Biochemist: This site on the ABC transporter domain of McjD, the Escherichia coli microcin J25 exporter, mixes exposed aromatic rings with charged groups. How can a minibinder cover the greasy parts without stranding the polar ones?

The target is: LSIRELSFSYSDDKKILNSVSLDLFTGKMYSLTGPSGSGKSTLVKIISGYYKNYFGDIYLNDISLRNISDEDLNDAIYYLTQDDYIFMDTLRFNLRLANYDASENEIFKVLKLANLSVVNNEPVSLDTHLINRGNNYSGGQKQRISLARLFLRKPAIIIIDEATSALDYINESEILSSIRTHFPDALIINISHRINLLECSDCVYVLNEGNIVASGHFRDLMVSNEYISGLASV

The 69-residue starting binder is: IEEEIERLFDEGAGYIRSGDLPNLEAAMRRIAQLVHLVSEPAFHRYMIKLGRYMRSFNQIDLFQRQRNQ

Folding the sequences together gives this model.
């Protein structure tokens, strides 16, 4: 994923992103951090195809994002959220929406990976009906359904946003390790200010007022960047 | 049945473009009920398409909440 001189405004008067350039490689984990209002979520929305009226160029494997259909982009990118929509139907139905062609064996494997193979001290049944957006399951169990969908979807790009992450109920370190083990070729984009996630990243990008103001390994940025230093001292 | 499913998908595409989550949800729920009444290969196609609409719902829902923050 290559971003070249990306500029974006919601209105004509205020640039949210100002000539942002960066390279994101498959098999790597990147953290995007910075103060509120720095353009982090806007950048992710553009990469996801949500906003199309930007200047500059974005390439996925040398193909311009402008030439990739919304459907193909939807298939390639998985945004991990704690609040995926859940239909009033069986667990099987809800999991097959992520990957219709998945075998039952594959489904049971991903349930183990998501720690959802046992519910209420009983082996999980795929024929269990989910009620009222899954309210017959705990909040943590609903997040594990979202994680199971991720493992079934097998996306090329995984976006994890701290503000909306399904990781609130699940050990972050264990889940990130499992994702990196299971998807060694996936690009992981982590939007976070959490020190332990920044430390785990192959590279950290610091955004401020629509510009990348620093990049590098967390330990180097601790010395050279005031925003990163400030996260550690508070 | 298939004609009704196709109509609901067409309406849903409009709701995705406008960000109308309540109506998109209603369309998706109705489609989910109706797909049990169709057979292969239509069931396969509709499940794939419903999955894409669900992911669009999730994305719009997420980004609208971020805008309100």
């Amino acid at each position: 994923l290559s971003i070249r001189e990306l500029s974006f405004s919601y209105s004509d008067d205020k640039k949210i992103l100002n000539s942002v350039s960066l390279d994101l490689f498959t098999g790597k984990m990147y953290s995007l951090t910075g103060p509120s209002g720095s353009g982090k979520s806007t950048l992710v929305k553009i990469i996801s195809g949500y906003y199309k009226n930007y200047f500059g160029d974005i390439y996925l494997n040398d193909i311009s994002l402008r030439n990739i259909s919304d459907e193909d982009l939807n298939d390639a990118i998985y945004y991990l959220t704690q609040d995926d929509y859940i239909f009033m139907d069986t667990l099987r139905f809800n999991l097959r929406l992520a990957n219709y062609d998945a075998s039952e064996n594959e489904i049971f494997k991903v349930l183990k990976l998501a720690n959802l193979s046992v519910v209420n001290n009983e082996p999980v049944s795929l024929d269990t009906h989910l009620i009222n957006r899954g309210n017959n399951y705990s909040g943590g169990q609903k997040q594990r359904i979202s994680l199971a969908r991720l493992f079934l979807r097998k996306p090329a790009i995984i976006i994890i946003d701290e503000a909306t992450s399904a990781l609130d109920y699940i050990n972050e370190s264990e889940i990130l390790s499992s994702i990196r083990t299971h998807f060694p070729d996936a690009l992981i984009i982590n939007i976070s200010h959490r020190i332990n996630l920044l430390e785990c990243s192959d590279c950290v990008y610091v955004l401020n007022e629509g510009n990348i103001v620093a990049s590098g390994h967390f330990r180097d940025l601790m010395v050279s960047n005031e925003y990163i230093s400030g996260l550690a001292s508070v | 049945i298939e004609e009704e499913i196709e109509r609901l998908f067409d309406e849903g595409a409009g709701y995705i473009r406008s960000g109308d989550l309540p109506n998109l949800e209603a369309a998706m729920r109705r489609i989910a009920q109706l797909v049990h009444l169709v057979s292969e290969p239509a069931f396969h196609r509709y499940m794939i398409k419903l999955g894409r609409y669900m992911r669009s719902f999730n994305q719009i829902d997420l980004f609208q909440r971020q805008r309100n923050q």

Structural biologist: Its second and third helices lie across the site, and each trial alters the working design, the best so far. All structures and binding effects here are computed, with no experimental test.

Biochemist: What does A32M+L50I+S56Y do to the binder?

Structural biologist: A32 touches target F87 and F93, L50 touches target F87 and L97, and S56 grazes target N74. Predicted binding is weaker. M32 and I50 keep those partners, while Y56 rests on N74 and hydrogen-bonds to the target's D70 backbone. Binder V35 and M47 lose hydrophobic contacts, suggesting disturbed packing, though no single mutation can be blamed.

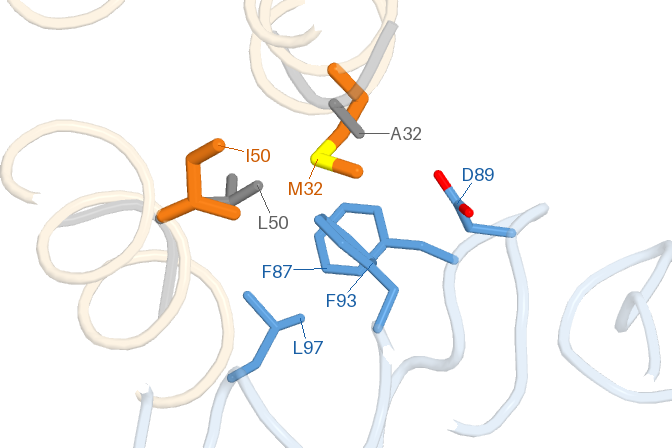
A32M and L50I near target F87, F93 and L97, with old side chains gray, new ones orange and target residues blue. The close-ups each come from a single predicted structure, whose polar contacts are dashed; the text follows the consensus of the predictions, so the two can differ.

Biochemist: And L62Y, in helix 3?

Structural biologist: L62 lies against target Y79. Tyrosine comes out slightly ahead in the prediction and enters the working design. It also reaches target D161 and T164, hydrogen-bonding to D161. A ring with a polar tip probably suits this partly polar surface.

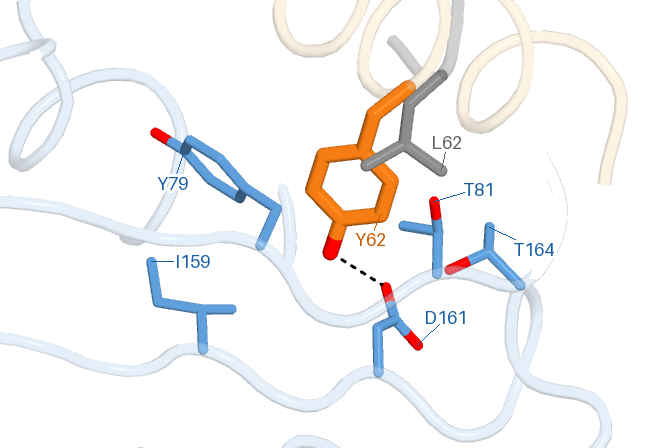
L62Y beside target Y79, D161 and T164.

Biochemist: What about N58R?

Structural biologist: N58 touches target D84 and hydrogen-bonds to the target's Y85 backbone. The mutant ranks lower. Arginine forms a salt bridge with D84 and bonds to target Y78, Y79 and T81, but position 58 and binder E25 and M28 all lose interactions with Y85. Those losses may outweigh the gains.

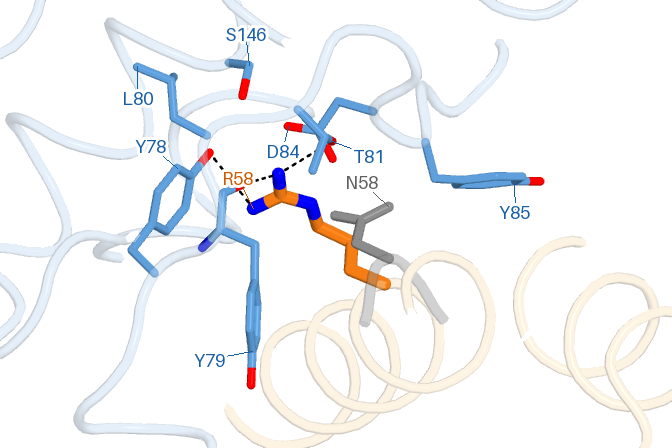
N58R among target Y78, T81, D84 and Y85.

Biochemist: How does H44R fare?

Structural biologist: H44, early in helix 3, leans on target Y100. The mutant is predicted to bind better and becomes the working design. Arginine keeps that contact and adds a salt bridge to target D101, so its reach and dependable positive charge are the likely reasons.

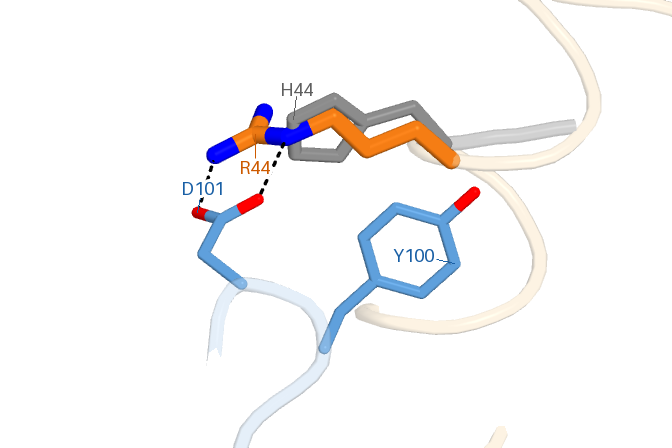
H44R with target Y100 and D101.

Biochemist: What happens with M54Q?

Structural biologist: M54 nestles against target F87, L97 and R149. Predicted binding is about the same, so methionine stays. Glutamine retains only F87 of those, but hydrogen-bonds to the target's Y85 backbone, perhaps offsetting the lost packing.

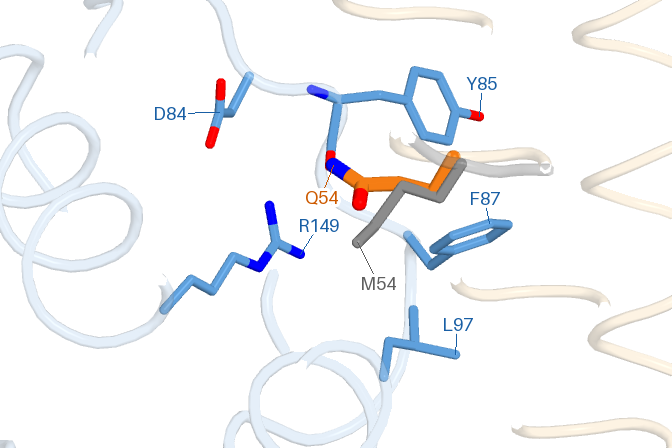
M54Q amid target Y85, F87, L97 and R149.

Biochemist: And S56R?

Structural biologist: In the working design, S56 hydrogen-bonds to target N74. The trial ranks about level, and serine stays. Arginine simply rests against N74 without forming a salt bridge, so its charge seems to add little.

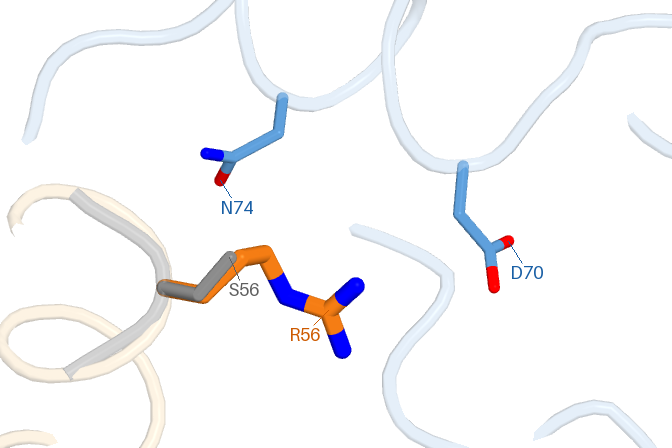
S56R near target D70 and N74.

Biochemist: What about F43M+M47F+M54Q?

Structural biologist: F43 touches target Y100, M47 spans target F93, L97 and Y100, and M54 meets target F87, L97 and R149. This combination is predicted to bind worse. F47 adds target R96, but M43 hardly reaches Y100, and Q54 again trades packing for a backbone bond. Thinner hydrophobic coverage could be responsible, although the mutations' effects aren't separated.

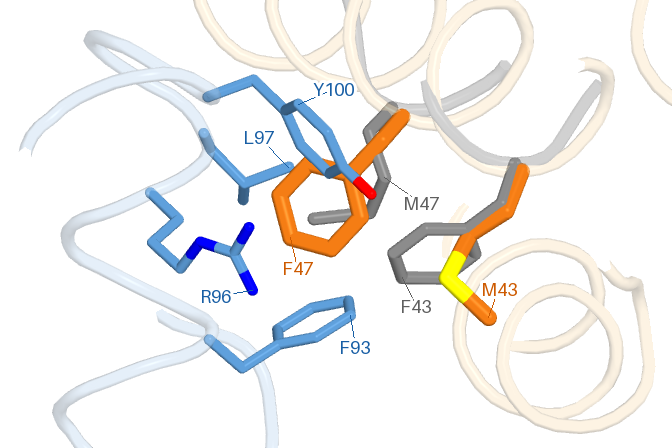
M47F and F43M against target F93, R96, L97 and Y100.

Biochemist: How about G19E+M54Q+Y62I?

Structural biologist: G19, in a loop, has no consistent partner, M54 sits as before, and Y62 touches target Y79, D161 and T164. The trial comes out behind in the prediction. E19 hydrogen-bonds to target Y50, Q54 repeats its trade, and I62 touches target T81 in place of D161. Losing the D161 bond and methionine's packing together may be too costly.

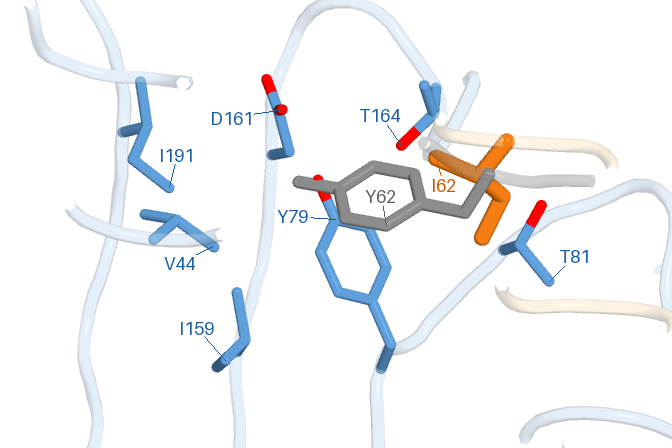
Y62I near target Y79, T81, D161 and T164.

Biochemist: What does the reversal Y62L do alone?

Structural biologist: Y62 has those same partners, including its hydrogen bond to target D161. With leucine, predicted binding is weaker. It touches target Y79, T81 and T164 but has no hydroxyl to offer D161, supporting the idea that this bond contributes.

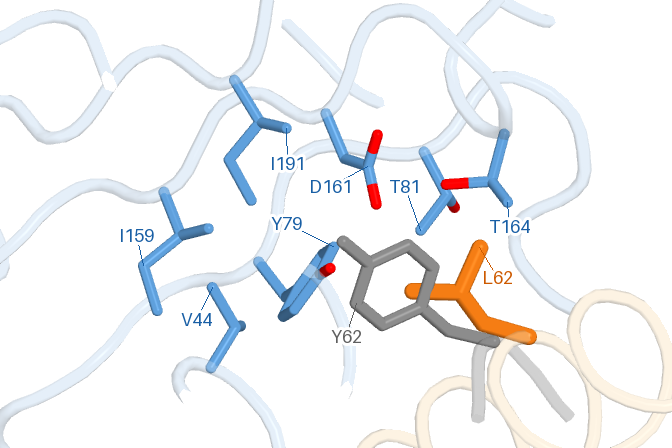
Y62L beside target Y79, T81, D161 and T164.

Biochemist: And G19E+M47F+Y62I?

Structural biologist: G19 is unengaged, M47 covers target F93, L97 and Y100, and Y62 bonds to target D161. The prediction is essentially a tie, so nothing is adopted. I62 loses that bond, while E19 gains target Y50, F47 gains target R96, and binder I48 meets Y100. The additions may compensate, but their shares are unclear.

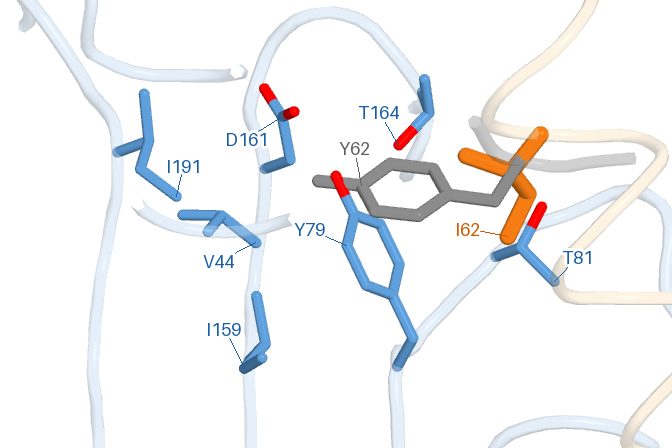
Y62I with target Y79, T81, D161 and T164.

Biochemist: What happens with R52T?

Structural biologist: R52 forms salt bridges with target E71 and D75. Predicted binding hardly changes, and arginine stays. Threonine merely touches E71, so the bridges may be worth little overall, as often happens where water competes for the charges.

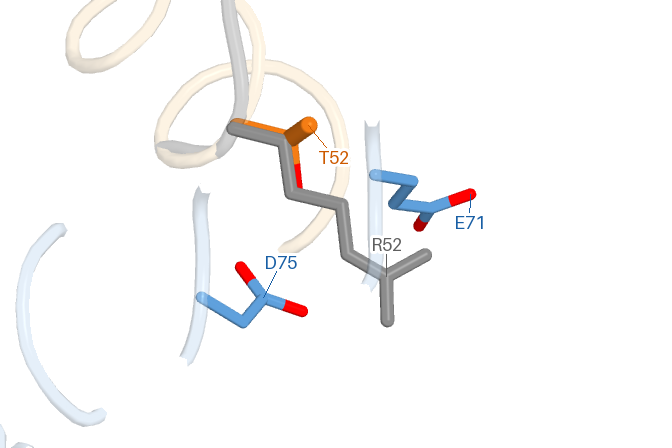
R52T near target E71 and D75.

Biochemist: What about D61R+Q66H+Q69H, toward the C-terminus?

Structural biologist: D61 grazes target D83, Q66 touches target S41 and bonds to target D161, and Q69 bonds to target G37 and S41. The combination ranks slightly higher and is carried forward. R61 forms a salt bridge with D83. H66 keeps the D161 bond and adds target K45 and T164, while H69's backbone bonds to target S41 and T42. Putting a positive charge beside D83 plausibly helps, but the credit belongs to the set.

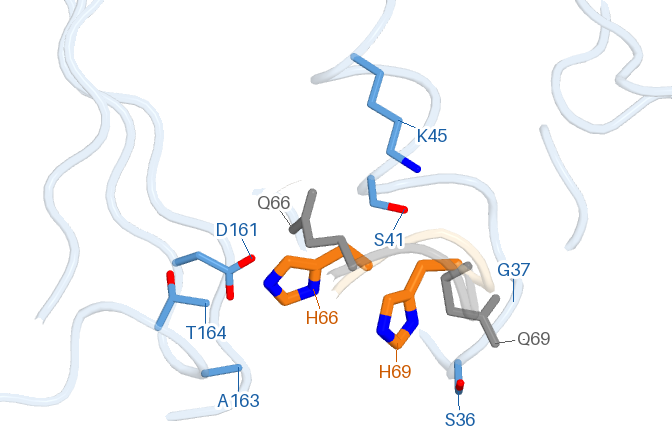
Q69H and Q66H among target S41, K45, D161 and T164.

Biochemist: How does M54Q fare in this background?

Structural biologist: M54 still touches target F87, L97 and R149. This time glutamine is predicted to bind worse. It engages target Y85 and F87 while giving up L97 and R149, and binder R61 also loses its salt bridge. The trade apparently depends on the surrounding sequence.

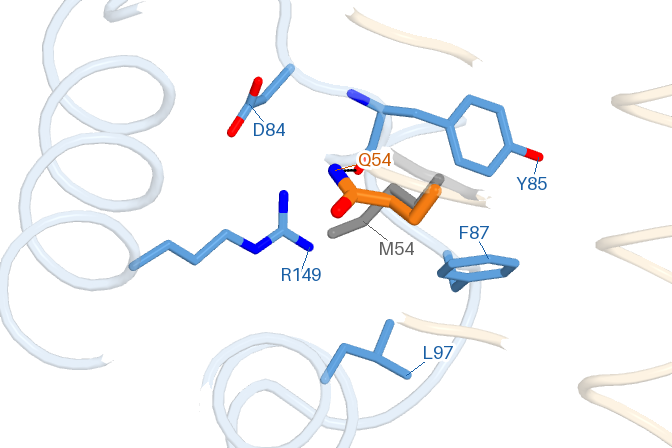
M54Q beside target Y85, F87, L97 and R149.

Biochemist: And R45K?

Structural biologist: Binder R45 makes no lasting contact with the target. The mutant ranks about the same and is not kept. Lysine finds no partner either, as seems reasonable for a conservative swap outside the interface.

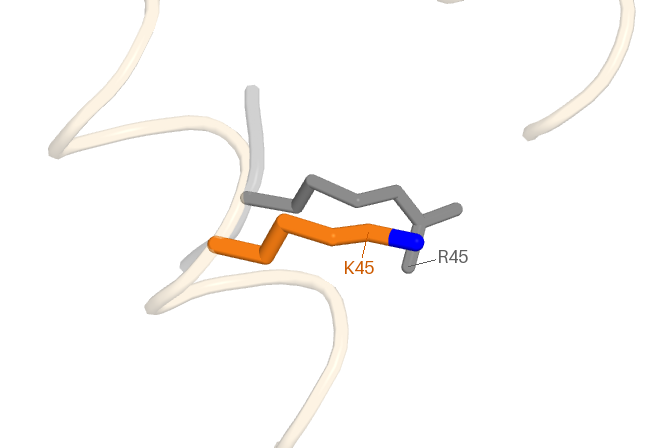
R45K, with no target residue near enough to draw.

Biochemist: What does M47D+G51M+H66Q do?

Structural biologist: M47 covers target F93, L97 and Y100, G51 skims L97, and H66 engages target K45, D161 and T164. Predicted binding is far weaker. D47 loses F93, M51 presses on target L97 and A98, and Q66 keeps D161 but swaps its other partners for target S41. A carboxylate on a greasy patch is a likely cost, and bulk at 51 may disturb packing, but neither is isolated.

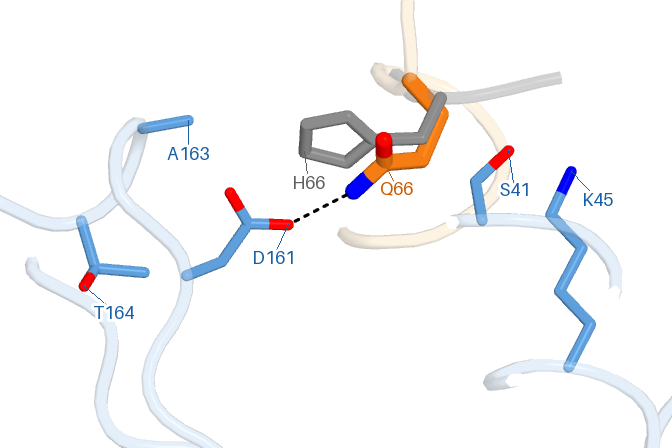
H66Q near target S41, K45, D161 and T164.

Biochemist: What about F63D?

Structural biologist: F63 lies across target V44, K45, S48, Y50 and Y79. The two come out roughly even in the prediction, so phenylalanine stays. Aspartate forms a salt bridge with K45 and hydrogen-bonds to target Y50 and Y51. Here polar partners apparently make up for the missing ring.

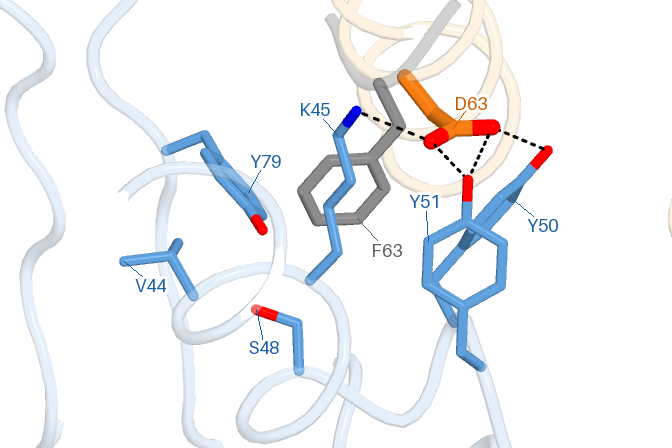
F63D among target K45, Y50, Y51 and Y79.

Biochemist: Which design is best overall?

Structural biologist: The one carrying H44R+D61R+Y62 from L62Y, together with Q66H+Q69H. It is predicted to bind far better than the start, with moderate confidence in the modelled interface.

Its sequence is: IEEEIERLFDEGAGYIRSGDLPNLEAAMRRIAQLVHLVSEPAFRRYMIKLGRYMRSFNQIRYFQRHRNH

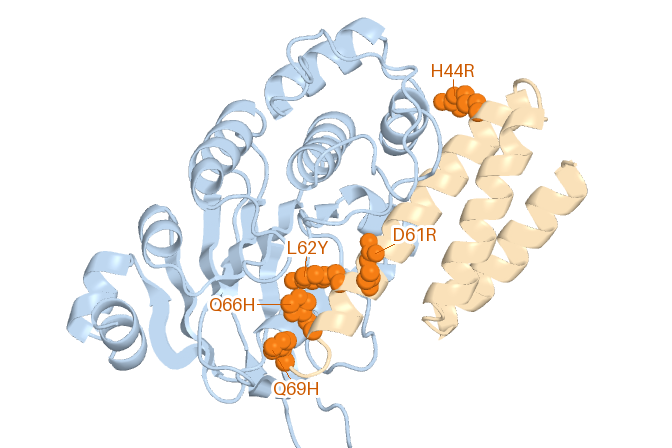
The final complex, with the target pale blue, the binder pale orange and the changed side chains as orange spheres.

Biochemist: So what does this target want from a binder?

Structural biologist: The predictions favor a hydrophobic face, built from binder M28, A32, V35, F43, M47, L50, M54 and F57, over target Y85, F87, F93, L97 and Y100. Around it, they favor arginine at 44 for target D101, tyrosine at 62 for target Y79 and D161, and asparagine over arginine at 58, beside Y85. Binder R61, H66 and H69 help slightly as a group, while positions 45, 52, 56 and 63 tolerate the single swaps tried. The predictions argue against reshaping the hydrophobic face or adding charge to it, though that evidence comes from combined mutations, and against gaining polar bonds at the expense of existing packing around target Y85 and L97.